# Editing a minibinder against a Bacillota acyltransferase

The target is an acyltransferase from Bacillota, possibly a single domain of it.

Target sequence: MVFSRIRKYLALKRITNQGTNIIIKPPFHIDYDENIKIGNHVYINRGSRLNGHGGIKIGSNVVFGPEVFVWSADHHYDSDTYIPYDEKVIKKIIEIEDNVWIGAHAKILPGIKIEEGAIVAMGSVITKNVPKGAIVGGNPARILKYRDLEKYERLKNEGKYYLKHKYLGNLK

Starting binder sequence: MTDEEKRELKDLIKNGPYAIELIEDVVNASPASDEDKGAMTAQLLGMIRDVKNAKTEEEADALAQEVVDKVLKIVEEAEKRAQ

Predicted structure:
Amino acid sequence: MVFSRIRKYLALKRITNQGTNIIIKPPFHIDYDENIKIGNHVYINRGSRLNGHGGIKIGSNVVFGPEVFVWSADHHYDSDTYIPYDEKVIKKIIEIEDNVWIGAHAKILPGIKIEEGAIVAMGSVITKNVPKGAIVGGNPARILKYRDLEKYERLKNEGKYYLKHKYLGNLK
Amino acid sequence: MTDEEKRELKDLIKNGPYAIELIEDVVNASPASDEDKGAMTAQLLGMIRDVKNAKTEEEADALAQEVVDKVLKIVEEAEKRAQ
């Protein structure tokens, strides 16, 4: 019980050691941290739950708002043996690429890929992959619009990453 | 806890950015009174400050080990009362 509280901070430390400027705000829930890969300059706000059972890959310059749910595994509901499911675990990696912003209370289902520069609106339930630079919202989420991709590429080419900028400012 | 986990805990105390949060979480889960929890937190946070201000690696390691020992004692006592 209380030992599990210590172990969750050890998991946090192992994840944040994977890169530079990785911040995960308490409270948090991290399961299967050994299956979570994470890049540099990542901010994960309070209340997020990361279940890495099926794998989670997070790139660089990524922001989560509060209370984001990332769940990379499912129960085997299509069981021939038991209801509502059996002991099998359906593992489906989630991939969140560079420069993604995931809004507060969003839920990312198993097997989803969110491509670079995408924005997930607050409260969205992501049931399909999100293309590069798309801004999606709703439950189930759908594409609302796209970023100005020419401007996005220019800012990328010039290295204009907000989390890195903020981090370098704090070193002073 | 395994010996490896204890070493990881000591390293978190010495070098980790979340030591304060860990201390608060562990103390708040203990069966102590609210007044005693405040005192325990203040003591442990003071000890963590001493670890970070230590003049040698040997001193830092010894102080960090003291923090680990106190944290584990709190947890062990809490686990006994939960039984």

Every structure and outcome here is a computed prediction, untested by experiment.

## Step 1: L12M+L22W

How does predicted affinity change with L12M+L22W? It falls sharply. In the starting binder, Leu12 on helix 1 rests against target Tyr9 and Lys13, and Leu22 on helix 2 meets the same tyrosine. The variant cannot be placed reliably on the target. Tryptophan may crowd Tyr9, though either edit could be responsible. The starting sequence remains the working design.

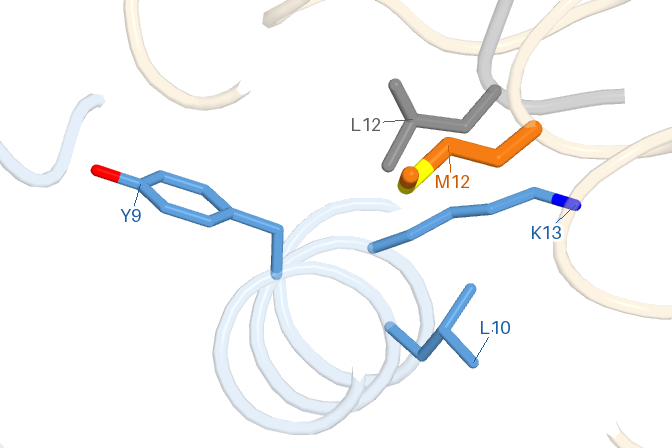
L12M beside target Tyr9, Leu10 and Lys13, with the old side chain gray, the new one orange and target residues blue. Each close-up shows one of several predicted models, with close polar atoms joined by dashes; the discussion ignores those that don't recur across predictions.

## Step 2: L12I+V75A

Might L12I+V75A be expected to bind more poorly? No, it is predicted to bind better. Binder Ile12 keeps target Tyr9 and Lys13 and adds Leu10. On helix 4, Ala75 still meets target Val2 and Phe3, while binder Val71, Glu76 and Ala78 newly reach target Ile6, Phe3 and Val2, respectively.

The smaller alanine may let that helix settle closer, although the edits are not tested apart. Both enter the working design, despite binder Glu8 losing target Leu10 and binder Glu79 losing its hydrogen bonds to the target backbone.

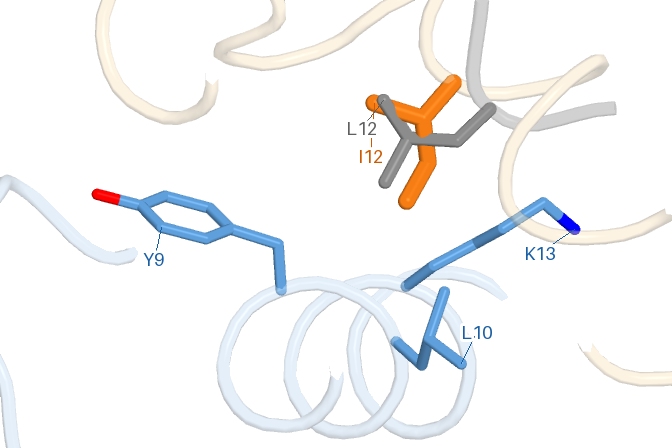
L12I with target Tyr9, Leu10 and Lys13.

## Step 3: V26K

Is the V26K variant predicted to bind more strongly? No, far more weakly. Binder Val26, on helix 2, lies against target Val2 and Ile6, and with lysine there no dependable complex emerges. Pushing a long, charged side chain into this nonpolar patch probably costs too much. Valine stays.

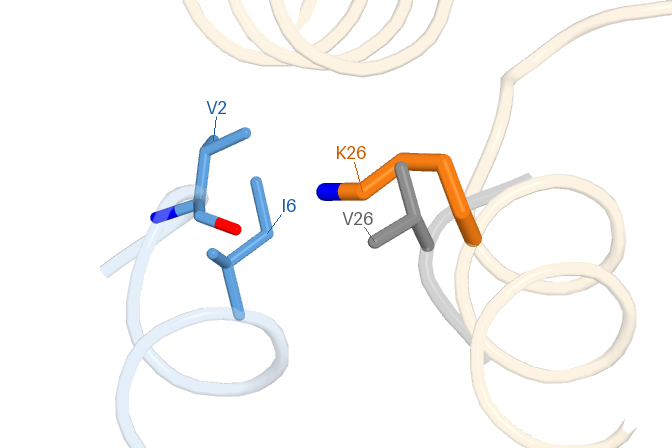
V26K with target Val2 and Ile6.

## Step 4: I12Q

Is I12Q likely to strengthen predicted binding? No, it weakens it. Binder Ile12 touches target Tyr9, Leu10 and Lys13. Glutamine keeps Lys13 and hydrogen-bonds to the Tyr9 backbone, but gives up the packing against Tyr9 and Leu10. Although binder Glu8 regains target Leu10, a polar bond seems a poor trade for hydrophobic cover. Isoleucine stays.

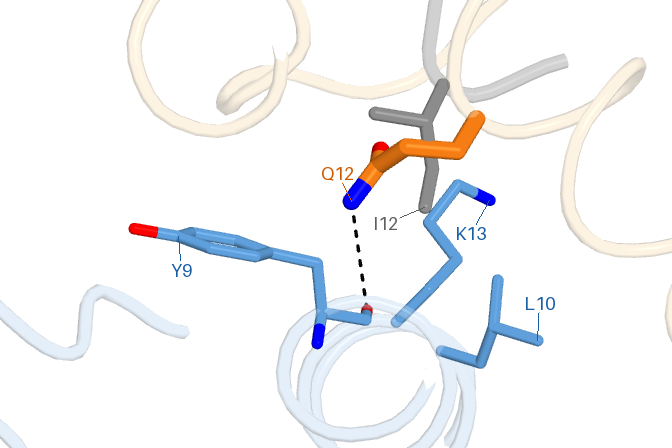
I12Q beside target Tyr9, Leu10 and Lys13.

## Step 5: I12W+S30L

What happens when the binder carries I12W+S30L? Predicted binding deteriorates badly. Binder Trp12 retains target Tyr9 and Lys13 but loses Leu10. In a binder loop, Ser30 only grazes target Val2, and leucine finds no lasting partner.

Binder Asp25 also exchanges its salt bridge to target Arg5 for a backbone hydrogen bond, while some packing is gained elsewhere. The bulky ring may shift the helices, but its share of the loss is unknown. Neither edit is kept.

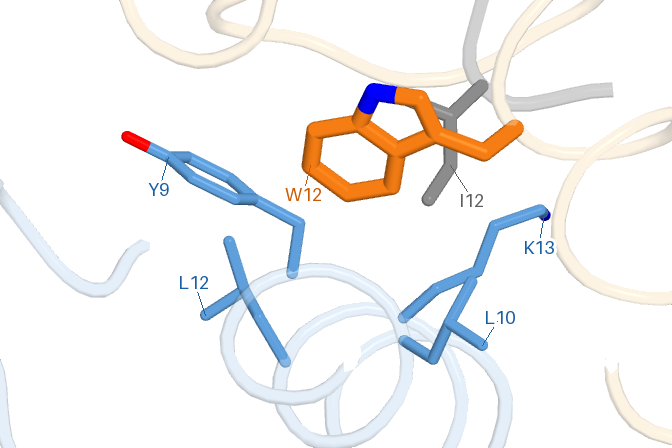
I12W among target Tyr9, Leu10, Leu12 and Lys13.

## Step 6: N15E

What does N15E do to predicted affinity? It raises it. Neither asparagine nor glutamate at this helix 1 position holds a steady target contact here, and binder Asp11 loses its salt bridge to target Lys13, so the contacts do not explain the gain. Extra negative charge may suit a target helix rich in lysine and arginine. N15E joins the working design.

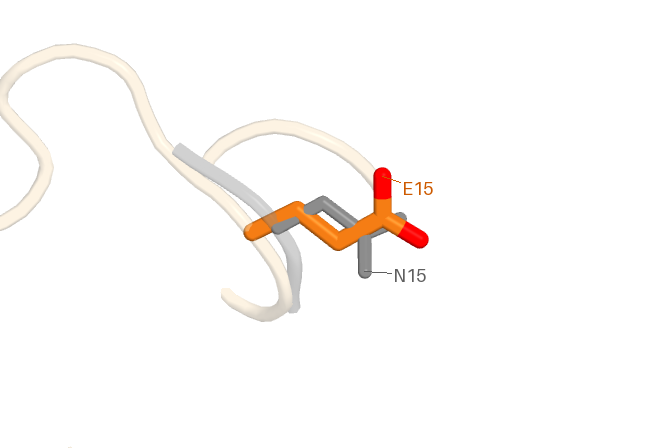
N15E, with no target residue near enough to be drawn.

## Step 7: E5D+E79D

Should we expect poorer binding from E5D+E79D? Yes, poorer binding is predicted. Both edits keep the charge and shorten the side chain by one carbon. On binder helix 1, residue 5 still touches target Leu10 but moves its salt bridge from target Arg7 to Arg14, against which binder Glu8 now also packs. On helix 4, residue 79 keeps target Phe3. Reach may matter at either site, and both glutamates stay.

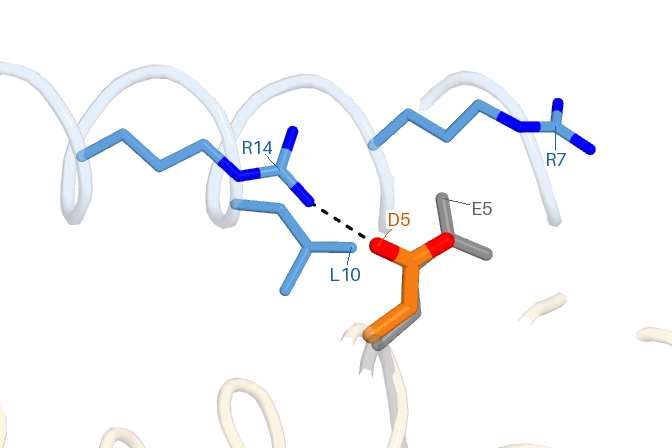
E5D with target Arg7, Leu10 and Arg14.

## Step 8: E5P

Is E5P predicted to give a stronger binder? No, a much weaker one. Binder Glu5 pairs with target Arg7 and leans on Leu10, whereas proline merely brushes Leu10. Binder Met1 and Val26 also lose target Ile6, and binder Ala29 loses target Arg5. Proline lacks a backbone amide hydrogen and may distort helix 1, which could explain the wider losses. The edit is dropped.

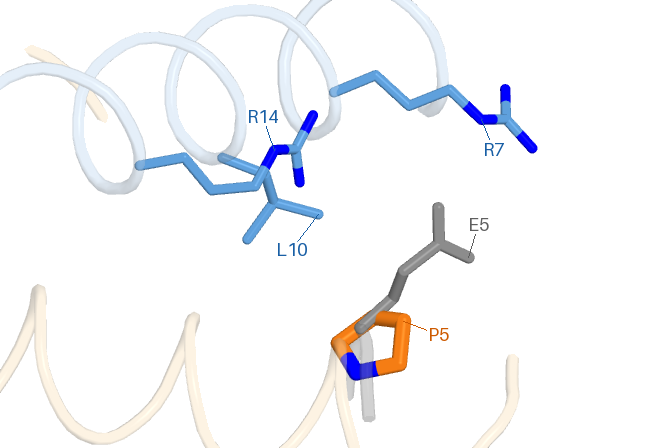
E5P beside target Arg7, Leu10 and Arg14.

## Step 9: P17R

Is P17R likely to strengthen binding? No, the prediction is roughly neutral. Pro17, in a binder loop, has no persistent target contact, while arginine hydrogen-bonds to the backbone of target Ile22. The cost of pinning a flexible side chain may cancel what that bond offers. The working design keeps proline.

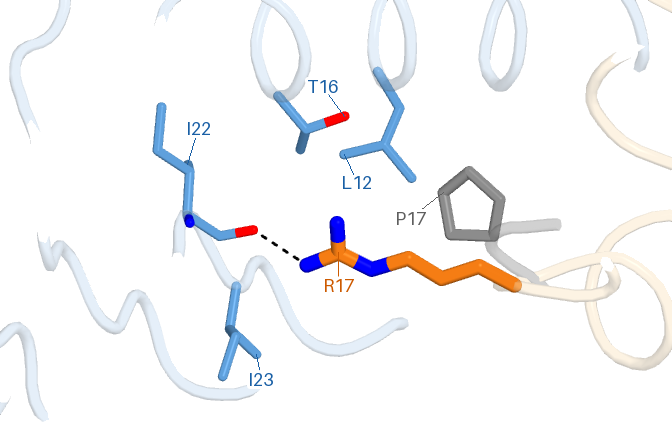
P17R with target Leu12, Thr16, Ile22 and Ile23.

## Step 10: L22D+A75S

What becomes of binding with L22D+A75S? It is predicted to deteriorate severely. Binder Leu22 covers target Tyr9, and binder Ala75 sits against target Val2 and Phe3. With both made polar, the model finds no convincing arrangement. Aspartate and serine are probably costly to strip of water at these sites, though their effects cannot be separated. Both are discarded.

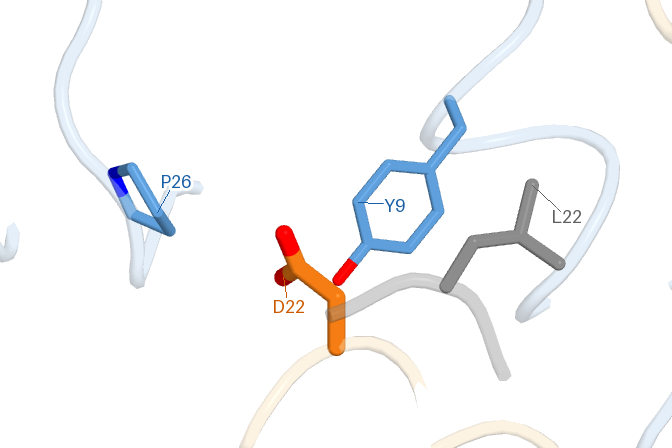
L22D laid onto the earlier design's pose, with target Tyr9 and Pro26.

## Step 11: E5W+A75F

How does predicted affinity respond to E5W+A75F? It falls steeply. The variant has no trustworthy placement, so only the old contacts guide us. Tryptophan cannot replace binder Glu5's salt bridge to target Arg7, and phenylalanine may not fit where binder Ala75 meets target Val2 and Phe3. The working design is unchanged.

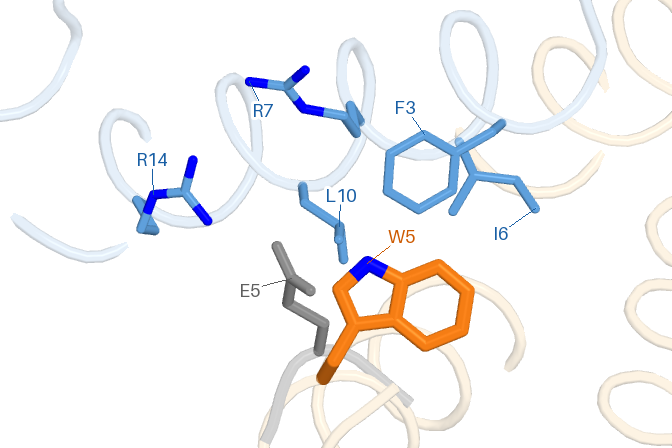
E5W among target Phe3, Ile6, Arg7, Leu10 and Arg14.

## Step 12: E8Q+I12M+A29E

Might E8Q+I12M+A29E bind more poorly? Yes, far poorer binding is expected. On binder helix 1, Gln8 reduces a salt bridge with target Arg14 to a hydrogen bond, while Met12 keeps isoleucine's partners. On helix 2, Ala29 touches target Arg5; glutamate adds a salt bridge to it and reaches target Met1 and Val2.

Binder Glu21 loses a backbone hydrogen bond to target Tyr9, but with so much gained, the contacts do not readily explain a loss this large. None of the edits is kept.

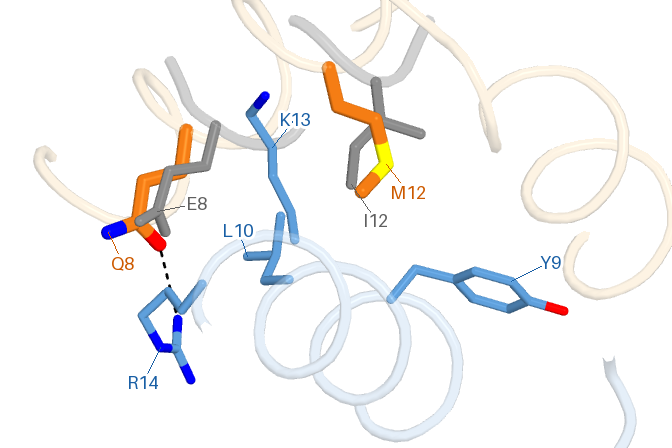
I12M and E8Q with target Tyr9, Leu10, Lys13 and Arg14.

## Step 13: E21K+A29Q+A75M

Is E21K+A29Q+A75M predicted to bind more tightly? No, much more weakly. On binder helix 2, Lys21 keeps target Tyr9 and adds Pro26, and Gln29 still meets target Arg5. Binder Met75 extends beyond target Val2 and Phe3 to Ile6.

Meanwhile, binder Val26 loses target Val2 and binder Glu76 loses target Phe3. Methionine may wedge the surfaces apart, or lysine may be unwelcome near a positively charged helix. All three edits are set aside.

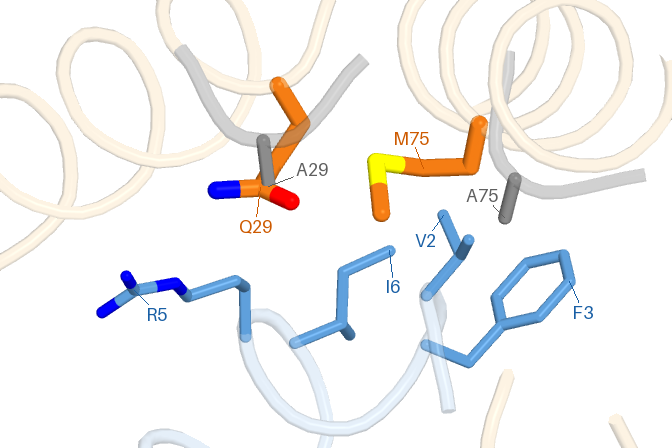
A75M and A29Q with target Val2, Phe3, Arg5 and Ile6.

## Step 14: L9E+V71I

Is L9E+V71I likely to improve binding? No, it is predicted to weaken it greatly. Binder Leu9 on helix 1 and Val71 on helix 4 both press against target Ile6, and the variant yields no reliable bound structure. A charge beside that hydrophobic residue is the more obvious suspect, but the larger isoleucine could also crowd it. Neither edit survives.

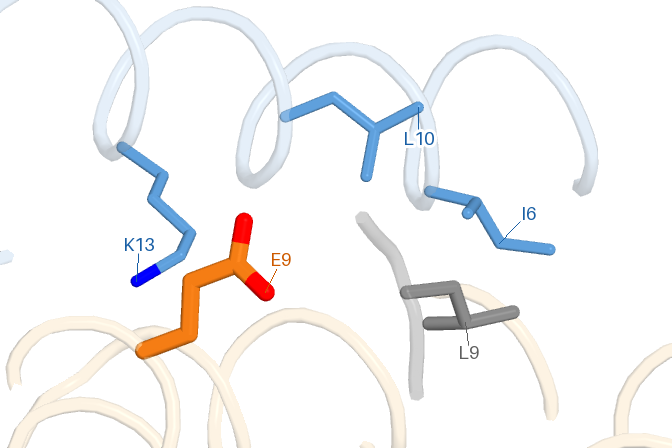
L9E laid onto the earlier design's pose, with target Ile6, Leu10 and Lys13.

## Step 15: M1I+I12D

What happens to binding with M1I+I12D? In the model it deteriorates drastically. Binder Met1, just ahead of helix 1, covers target Phe3 and Ile6, and binder Ile12 spans target Tyr9, Leu10 and Lys13. The variant's position is too uncertain to assign contacts. Aspartate plausibly sacrifices nonpolar packing, as glutamine does there, though M1I may contribute. Both are dropped.

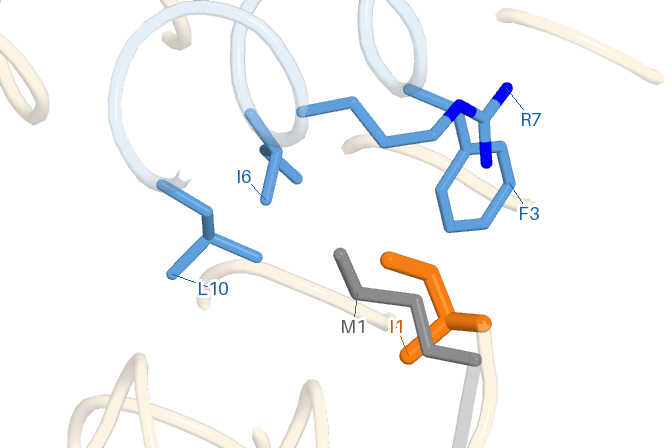
M1I beside target Phe3, Ile6, Arg7 and Leu10.

## Step 16: L9Y+Y18M+L22K

Where does predicted affinity go with L9Y+Y18M+L22K? Far down. Tyr18, in a binder loop, touches target Tyr9, Leu12, Ile24 and Pro26 and hydrogen-bonds to the Ile24 backbone. Binder Leu9 and Leu22 cover target Ile6 and Tyr9, respectively. No credible complex forms after the edits. Added bulk at 9, the lost ring and hydroxyl at 18, and charge at 22 could each be to blame. The working design stands.

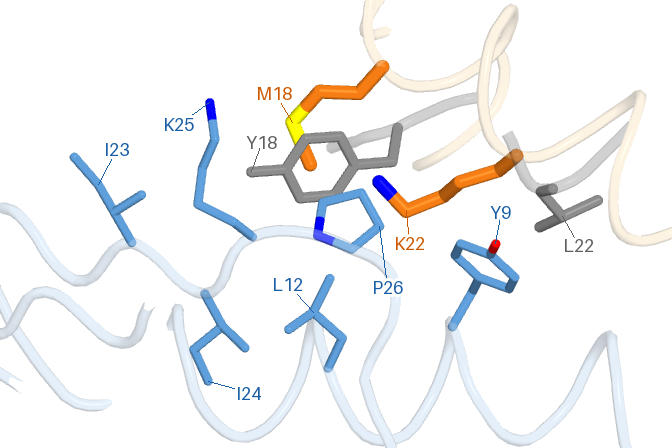
Y18M and L22K laid onto the earlier design's pose, with target Tyr9, Leu12, Ile24 and Pro26.

## Step 17: E8L+V26I+I48L

Would we expect E8L+V26I+I48L to bind more poorly? No, better binding is predicted. Binder Glu8 forms a salt bridge with target Arg14, whereas leucine lies against target Leu10, Lys13 and Arg14. Lysine and arginine have long hydrocarbon stems, which may offer leucine a nonpolar surface.

Binder Ile26 keeps valine's partners, target Val2 and Ile6, and residue 48 on binder helix 3 has no steady target contact before or after. No single edit can claim the gain, and all three join the working design.

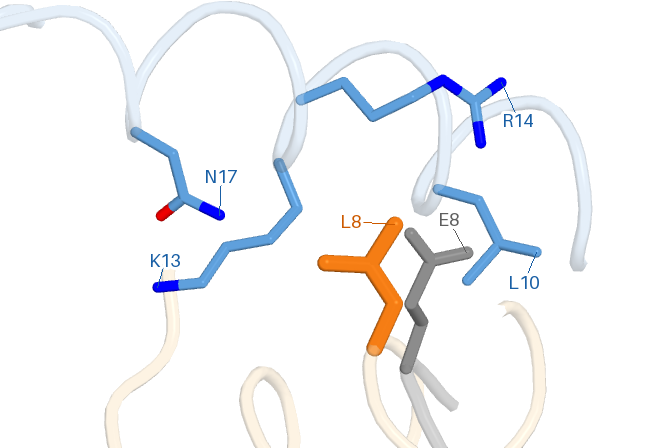
E8L with target Leu10, Lys13, Arg14 and Asn17.

## Step 18: P17A+Y18Q+E21Y

Is P17A+Y18Q+E21Y predicted to bind more strongly? No, far more weakly. Binder Ala17 loses proline's faint contacts with target Leu12, Lys13 and Thr16. Binder Gln18 keeps target Leu12 but gives up Pro26 and the hydrogen bond to the Ile24 backbone. Binder Tyr21 retains target Tyr9 and picks up Pro26, yet a ring there seems unable to offset the changes in the loop. None is kept.

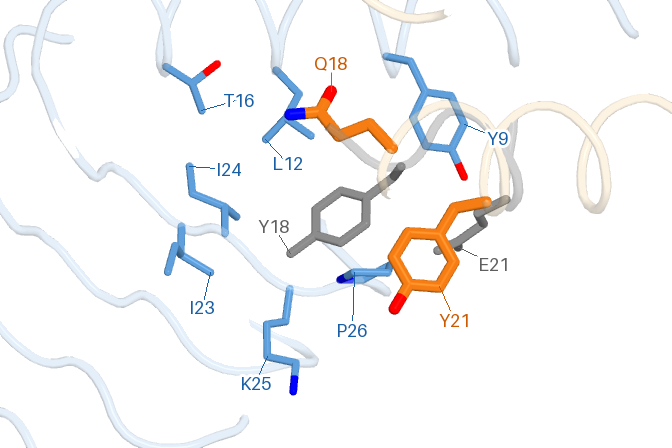
Y18Q and E21Y with target Tyr9, Leu12, Thr16, Ile24 and Pro26.

## The resulting design

The best design carries E8L+L12I+N15E+V26I+I48L+V75A. It is predicted to bind far better than the start, with a confidently modelled interface.

Final sequence: MTDEEKRLLKDIIKEGPYAIELIEDIVNASPASDEDKGAMTAQLLGMLRDVKNAKTEEEADALAQEVVDKVLKIAEEAEKRAQ

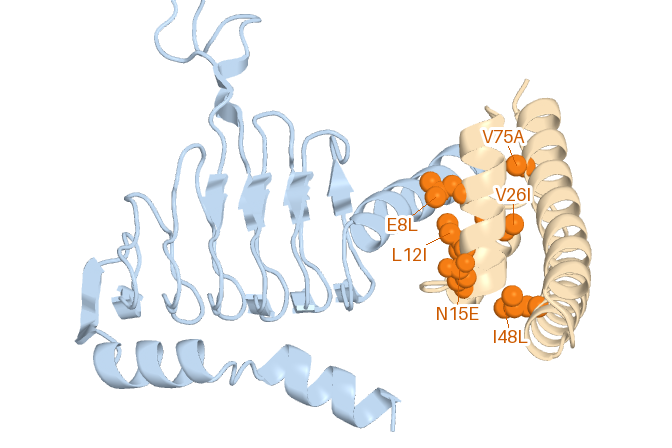
The final complex, with the target pale blue, the binder pale orange and side chains that differ from the start as orange spheres.

## What does this target want from a binder?

The predictions favor hydrophobic cover along the target's N-terminal helix. Binder Met1, Leu9, Ile26, Val71 and Ala75 surround target Val2, Phe3 and Ile6. Further along, binder Leu8, Ile12 and Leu22 cover target Tyr9, Leu10, Lys13 and Arg14. Medium aliphatic side chains suit most of these sites, with isoleucine favored at 12 and a small alanine at 75, though much of the evidence comes from combined edits.

Around that core, the favored design places acids opposite the target's basic residues. In the final model, binder Asp25 pairs with target Arg5 and Lys8, and binder Glu15 with target Lys13. Binder Tyr18 ties its loop to the backbone of target Ile24, and every variant replacing it or binder Glu5 fares worse.

The predictions argue against charged or polar side chains in the core, most directly at binder positions 12 and 26, and against proline at 5. More tentatively, they disfavor tryptophan at 12 or 22 and bulk at 75. An added hydrogen bond or salt bridge does not by itself ensure better predicted binding.